Biochemist: The target is bacterial thioredoxin: MSAFVKHISDADFKDVVINSDKPVLVDFWAEWCGPCRAIAPVLDELAEEMADDIQVVKVNVDDNQAVAGAMRIRSIPTLIVFKNGKAVANHSGAVGMAQLKNFVAQAI

The starting design is an 84-residue minibinder: DVKEILRKILEKREIPFDIAKYLAEEYGSDDEELKEEMIEDFYDRMEEELEEYLEDGGSLEDFLDNLGKYVSKVYKQIKKKYFQ

A model of the two together, with the target as the first chain:
Amino acid sequence: MSAFVKHISDADFKDVVINSDKPVLVDFWAEWCGPCRAIAPVLDELAEEMADDIQVVKVNVDDNQAVAGAMRIRSIPTLIVFKNGKAVANHSGAVGMAQLKNFVAQAI
Amino acid sequence: DVKEILRKILEKREIPFDIAKYLAEEYGSDDEELKEEMIEDFYDRMEEELEEYLEDGGSLEDFLDNLGKYVSKVYKQIKKKYFQ
């Protein structure tokens, strides 16, 4: 488990994501989702490279249905960037490192 | 047909396939018949959830806006049925 990626729950979401002082990249995922597992190493690498600029968190949708419902997650993986408590960008589907860096850079 | 719409969405996103493959691999099975059985059972259970939701006065659009909730529920039922 990456020291730079935090797994959070319904209970933690407000404090960790909404009340964060820096942008947060949220990955909505599940264990059964092959593409979700495929992007995990890419997210780990991004989290370390951009640790000063963004916090990466993961929300397991099977264990945290309240947040997934509130965000109206229709498919996984879904990546959402939150900035100042507000969802400012989203992406559905798997990503490579270059696409992920561009997605994050444009959102923050 | 709302059930057909639901099936096409689930199929396009490969959700039943991903779930069946994941569970078979997690529990050490290469049984293709078991995977196909789980896939059809997943579709059947999802259609039952949609049918109940509509009977309670819900709409297809609202069901789809909360699709992840229903997928998660049915995934847990499938896991329990086949590997408990």
């Amino acid at each position: 488990m990456s020291a730079f990626v935090k797994h959070i729950s319904d209970a933690d979401f407000k404090d960790v994501v909404i009340n964060s002082d820096k942008p947060v990249l949220v990955d909505f995922w599940a264990e059964w989702c092959g593409p979700c597992r495929a992007i995990a190493p890419v997210l780990d690498e991004l989290a370390e490279e951009m640790a000063d600029d963004i916090q990466v968190v993961k929300v397991n949708v099977d264990d945290n249905q309240a947040v997934a419902g509130a965000m109206r997650i229709r498919s996984i993986p879904t990546l959402i960037v939150f900035k100042n408590g507000k969802a400012v960008a989203n992406h559905s589907g798997a990503v490579g490192m270059a696409q992920l860096k561009n997605f994050v850079a444009q959102a923050i | 047909d709302v059930k057909e719409i639901l099936r096409k969405i689930l199929e396009k996103r490969e959700i039943p396939f991903d779930i069946a493959k994941y569970l078979a691999e997690e529990y050490g099975s290469d049984d293709e018949e078991l995977k196909e059985e789980m896939i059809e059972d997943f579709y059947d259970r999802m259609e039952e959830e949609l049918e109940e939701y509509l009977e309670d006065g819900g709409s297809l659009e609202d069901f789809l806006d909360n699709l992840g909730k229903y997928v998660s529920k049915v995934y847990k039922q499938i896991k329990k049925k086949y590997f408990q």

How does it sit?

Structural biologist: Every structure and outcome here is predicted rather than measured. Binder I15, I19 and Y22 on helix 2 join V71 and Y75 on helix 4 around the target's loop residue W32. Binder R13 and D65 hold the target's R72 to S75 loop, while binder S72 and K76 hydrogen-bond to target D62.

Biochemist: What does R13D do?

Structural biologist: R13, on helix 1, hydrogen-bonds to the backbone of target R74 and rests against S75. Predicted binding is about unchanged. Aspartate only grazes target S75, so the arginine seems dispensable. Ties and losses are not carried forward.

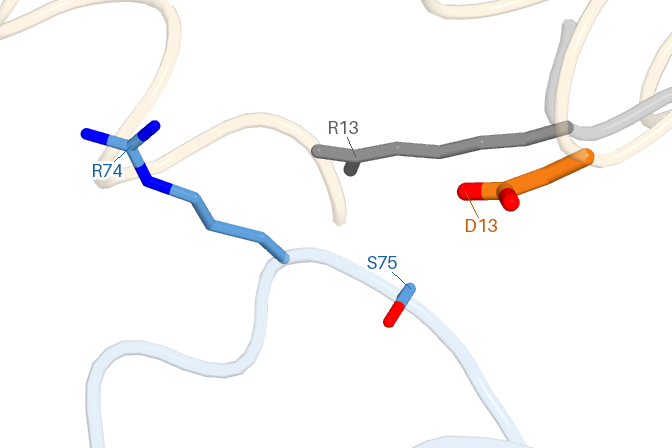
R13D beside target R74 and S75, with the old side chain gray, the new one orange and target residues blue. Each close-up shows one of several predicted models, with close polar atoms joined by dashes; a bond that most other predictions lack is treated as absent in the text.

Biochemist: And R13Q+Y53F+L64Q?

Structural biologist: R13 holds that loop, L64 on helix 4 brushes target R74, and Y53 on helix 3 has no lasting contact. This design is predicted to bind more tightly and becomes the current lead. Q13 keeps arginine's contacts and Q64 settles against target R74, though binder Y22 loses its hydrogen bond to target E31. Less positive charge near an arginine may help, but no edit is isolated.

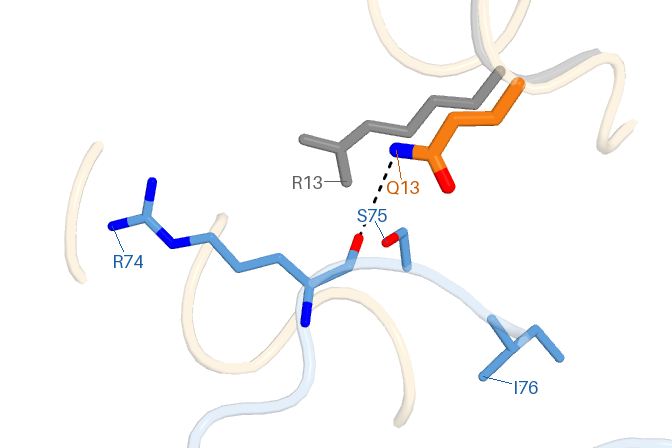
R13Q with target R74, S75 and I76.

Biochemist: What about I15R+D62L+L67M?

Structural biologist: I15 lies against target W32, L67 skims target I73 and R74, and the binder's own D62 has no stable partner. The design comes out far behind in the prediction, with no reliable placement. Putting a charge against tryptophan is one possible cause.

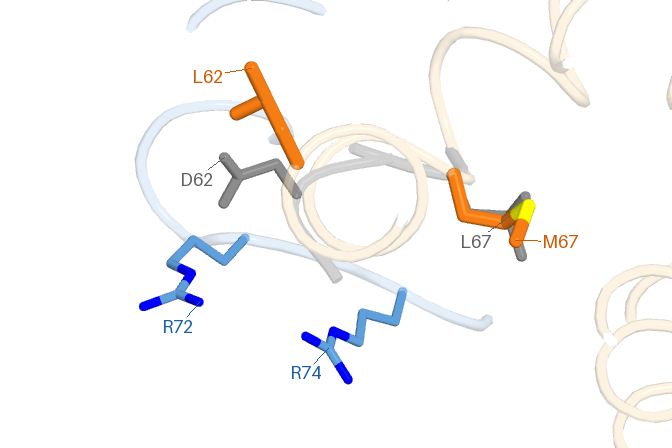
L67M and D62L with target R72 and R74.

Biochemist: K12E?

Structural biologist: K12, on helix 1, has no regular contact with the target. The prediction stays level. Glutamate finds no partner either, which probably explains why reversing the charge is tolerated.

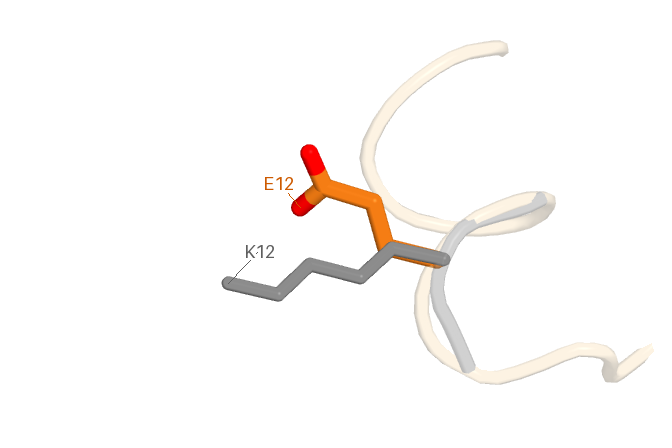
K12E, with no target residue near enough to draw.

Biochemist: How does D18K+S72L+Y75V fare?

Structural biologist: D18 grazes target W32 through P35, S72 hydrogen-bonds to target D62 and Q65, and Y75 leans on target W32 and D62. It is predicted to bind more weakly, and its position is uncertain. Leucine lacks serine's hydroxyl and valine lacks tyrosine's reach, so either could contribute.

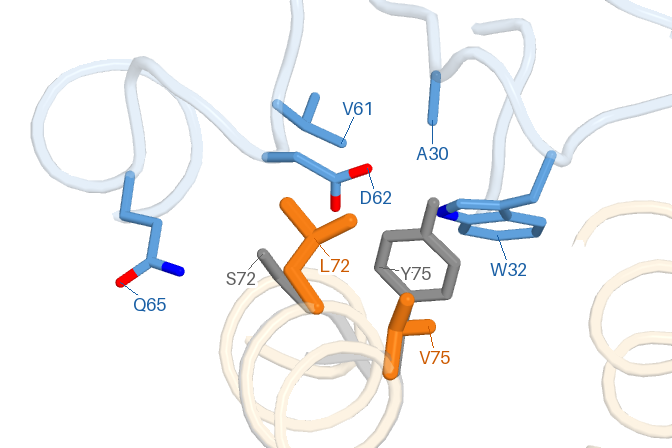
S72L and Y75V, overlaid on the earlier pose, with target W32, D62 and Q65.

Biochemist: And I19Q+Q64E+Y75F?

Structural biologist: I19 and Y75 both touch target W32, Y75 also meets target D62, and Q64 lies along target R74. Predicted binding drops sharply, leaving no dependable model of the contacts. Polar glutamine may disturb the hydrophobic cluster, though the edits are confounded.

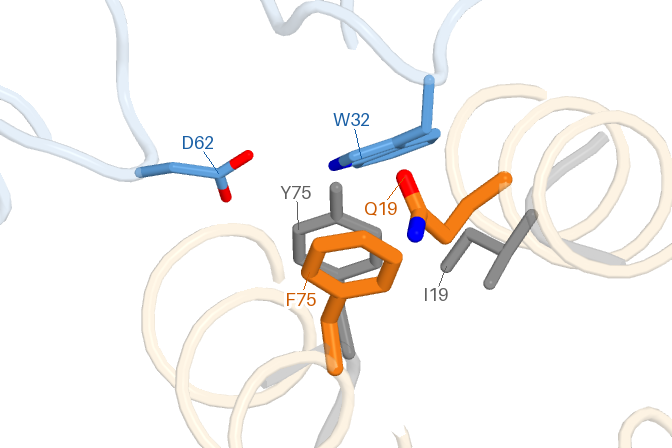
I19Q and Y75F, overlaid on the earlier pose, with target W32 and D62.

Biochemist: What does I15N do?

Structural biologist: I15 presses against target W32. This edit is predicted to diminish binding greatly. No clear docking emerges, and a polar amide is probably a poor partner for the indole ring.

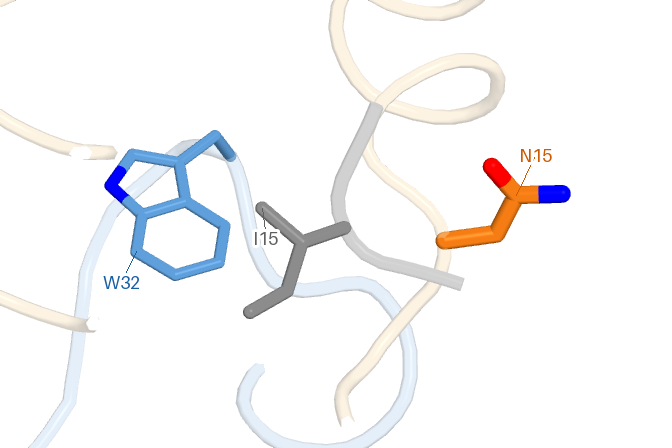
I15N beside target W32.

Biochemist: Y22R+E61Q+N66D?

Structural biologist: Y22 rests on target E31 and W32, while E61 and N66 brush target R74 and G69, respectively. The design falls far behind in the prediction and cannot be placed with confidence. Losing an aromatic neighbor of the tryptophan is a plausible but unproven cause.

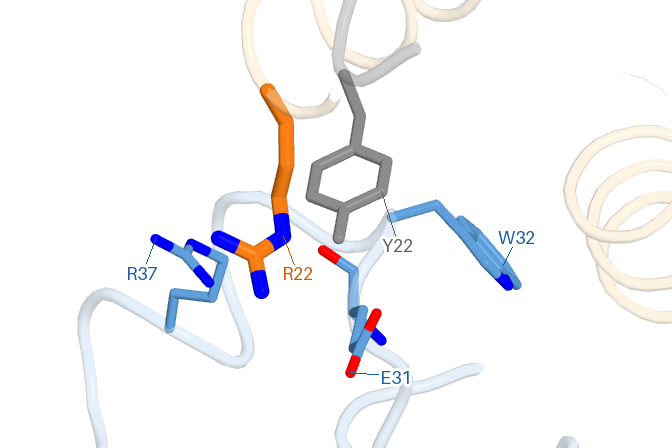
Y22R with target E31, W32 and R37.

Biochemist: What about K73R?

Structural biologist: K73, on helix 4, just reaches target Q65. Predicted binding holds steady. Arginine keeps both the charge and the glancing contact, so the target probably sees little difference.

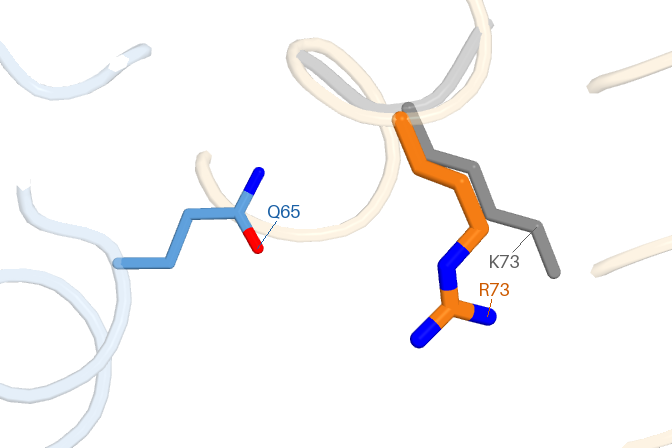
K73R beside target Q65.

Biochemist: And Q64E alone?

Structural biologist: Q64 lies against target R74. The design ties with the current lead in the prediction. Glutamate forms a salt bridge with that arginine, but the cost of shedding water may cancel the gain. This points toward I19Q or Y75F in the earlier combination.

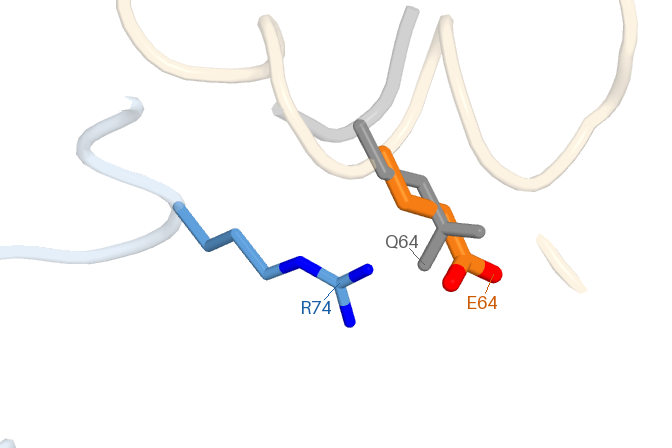
Q64E beside target R74.

Biochemist: L67M alone?

Structural biologist: L67, on helix 4, skims target I73 and R74. The prediction is essentially unchanged. Methionine meets target R74 more fully, but binder Q13 loses its hydrogen bond there, perhaps an even trade. That leaves I15R or D62L as the likelier cause of the earlier loss.

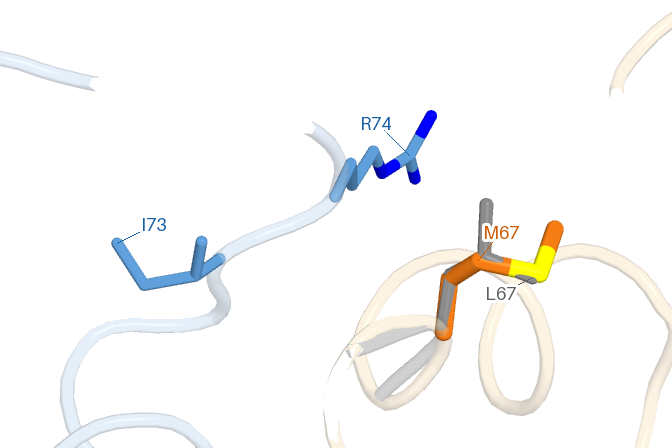
L67M with target I73 and R74.

Biochemist: How about I15F?

Structural biologist: Again, I15 sits against target W32. The design is predicted to bind more weakly, with no trustworthy pose. Phenylalanine is hydrophobic too, so shape seems to matter here as well as polarity.

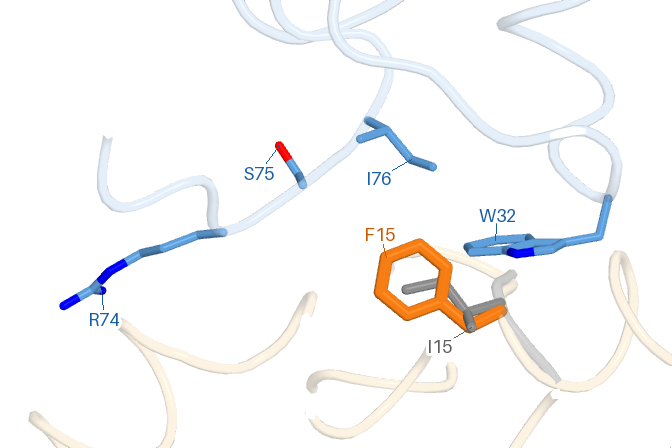
I15F with target W32, R74, S75 and I76.

Biochemist: And Y75M?

Structural biologist: Y75 touches target W32 and D62. The edit is predicted to boost binding and joins the current lead. Methionine keeps only the tryptophan contact, and binder K69 now meets target Q65. Binder D65 loses its salt bridge to target R72, and binder K76 its hydrogen bond to target D62. The contacts don't readily explain the gain, though a long, flexible side chain may fit the indole better.

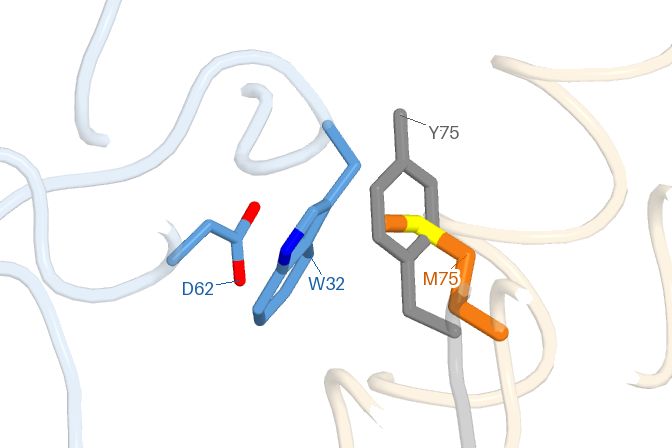
Y75M with target W32 and D62.

Biochemist: What does E14G do?

Structural biologist: E14 sits in the loop between helices 1 and 2, without a lasting target contact. The design is predicted to bind much more weakly, and its placement is unresolved. Contacts offer no explanation, but glycine may loosen the turn that positions binder Q13 and I15.

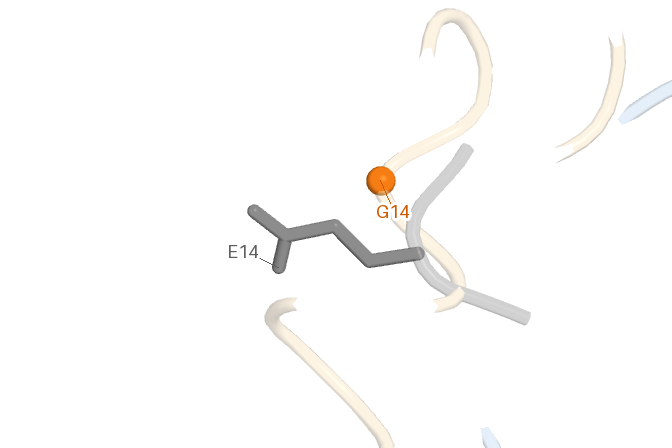
E14G, with no target residue within drawing range.

Biochemist: D18Y+Y22F+E61D?

Structural biologist: D18 grazes target W32 through P35, Y22 rests on target E31 and W32, and E61's backbone now hydrogen-bonds to target R74. This comes out far behind in the prediction, without a convincing pose. Added bulk at 18 or the missing hydroxyl at 22 could be responsible.

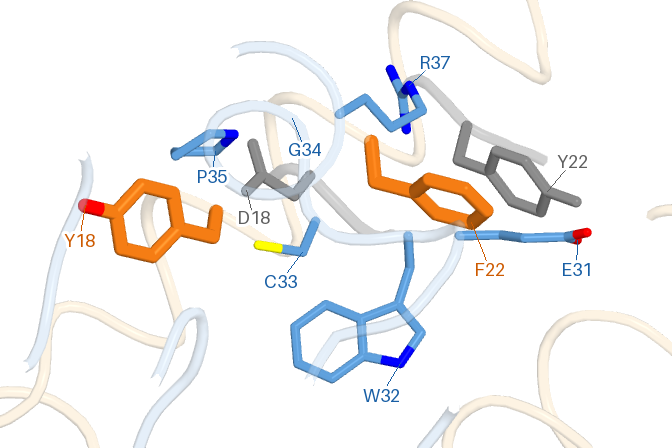
Y22F and D18Y with target E31 through P35 and R37.

Biochemist: What about Q13R+E26K+Q64L?

Structural biologist: Q13 holds target R74 and S75, Q64 touches that same arginine, and E26 on helix 2 has no steady partner. Together the edits are predicted to diminish binding greatly. Positions 13 and 64 keep their contacts, binder E61 gains a salt bridge to target R74, and binder K69 leaves target Q65, which hardly explains the drop. Extra positive charge may suit this arginine-bearing surface poorly.

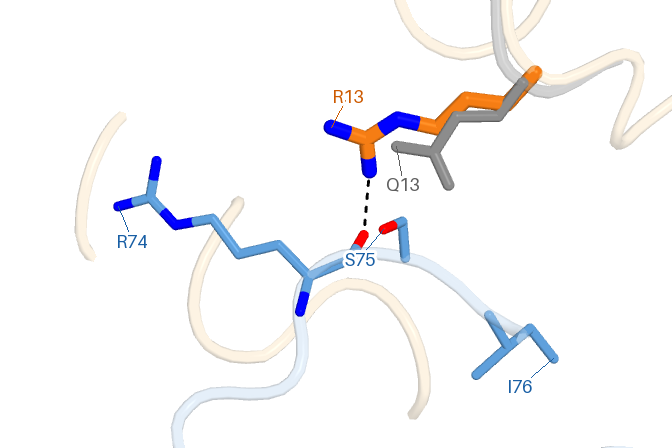
Q13R with target R74, S75 and I76.

Biochemist: And Y22K+D65E+K69N?

Structural biologist: Y22 meets target E31 and W32, D65 touches target R72 and salt-bridges to R74, and K69 lies on target Q65. Much weaker binding is predicted, with no settled arrangement. Separate patches change at once, so blame cannot be assigned.

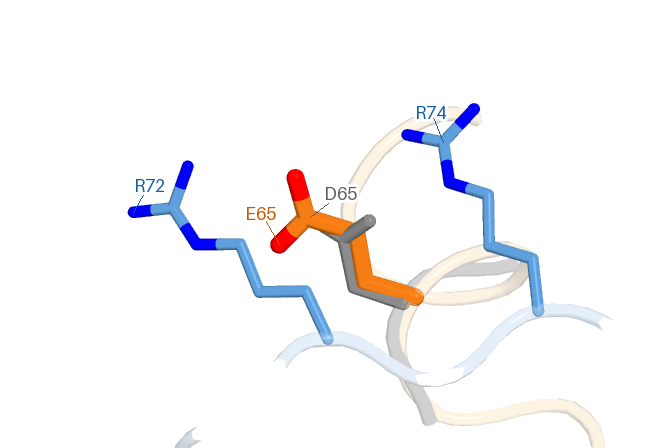
D65E, overlaid on the earlier pose, with target R72 and R74.

Biochemist: D18M+E61Y+D65R?

Structural biologist: D18 skims target W32 through P35, E61 and D65 engage target R74, and D65 also touches target R72. The design lands far behind in the prediction and has no reliable pose. Arginine at 65 might repel both target arginines, though it is not tested alone.

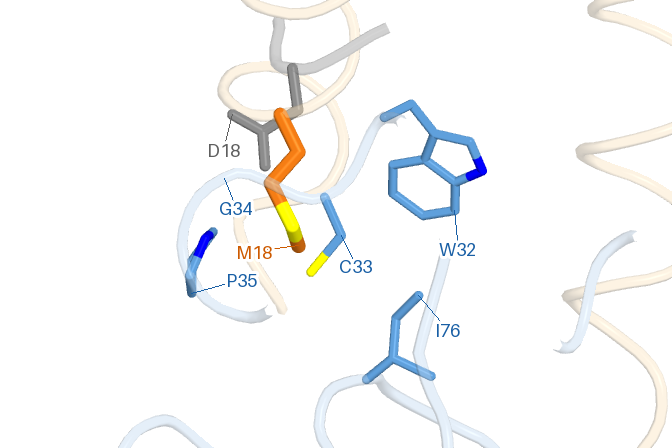
D18M, overlaid on the earlier pose, with target W32 through P35 and I76.

Biochemist: And G68F?

Structural biologist: G68, on helix 4, makes no lasting target contact. This design is predicted to bind much more tightly and becomes the current lead. Phenylalanine nestles against target W32, V61, I73, R74, S75 and I76. Its ring probably fills a largely hydrophobic gap that glycine leaves open, linking the tryptophan patch to the arginine-bearing loop.

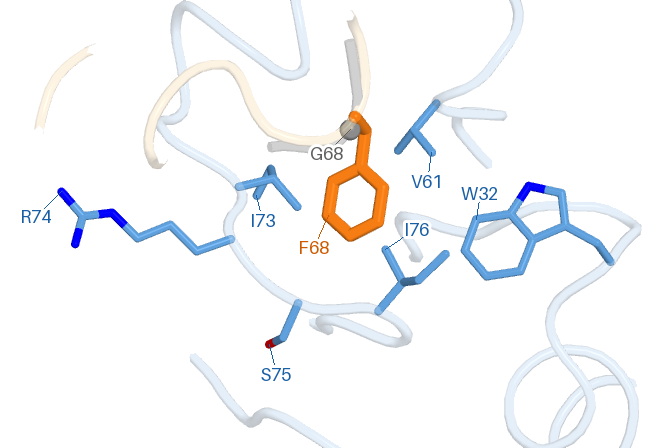
G68F with target W32, V61 and I73 through I76.

Biochemist: Which design is best overall?

Structural biologist: The one carrying R13Q+Y53F+L64Q+G68F+Y75M, which comes out far ahead of the start in the prediction, with a confidently modelled interface: DVKEILRKILEKQEIPFDIAKYLAEEYGSDDEELKEEMIEDFYDRMEEELEEFLEDGGSLEDFQDNLFKYVSKVMKQIKKKYFQ

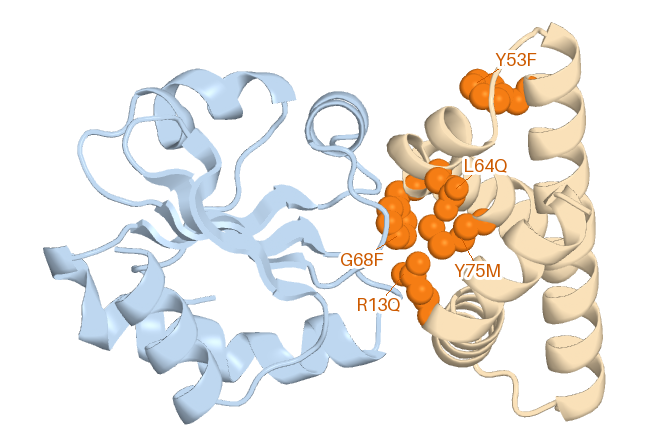
The final complex, with the target pale blue, the binder pale orange and side chains that differ from the start as orange spheres.

Biochemist: So what does this target want from a binder?

Structural biologist: The predictions favor a hydrophobic enclosure for target W32: phenylalanine at binder position 68, isoleucine at 15 and methionine at 75, supported by I19, Y22 and V71. Around it they favor a polar rim, with binder Q13, E61, Q64 and D65 along the target's R72 to S75 loop, binder S72 hydrogen-bonded to target D62, and binder K69 against target Q65. An extra salt bridge at 64 brings no clear predicted gain. They disfavor polar or aromatic replacements at 15 and glycine at 14. Less certainly, since those edits come in combinations, they also disfavor replacing binder D18, I19, Y22 or D65, or adding positive charge near the target's arginines.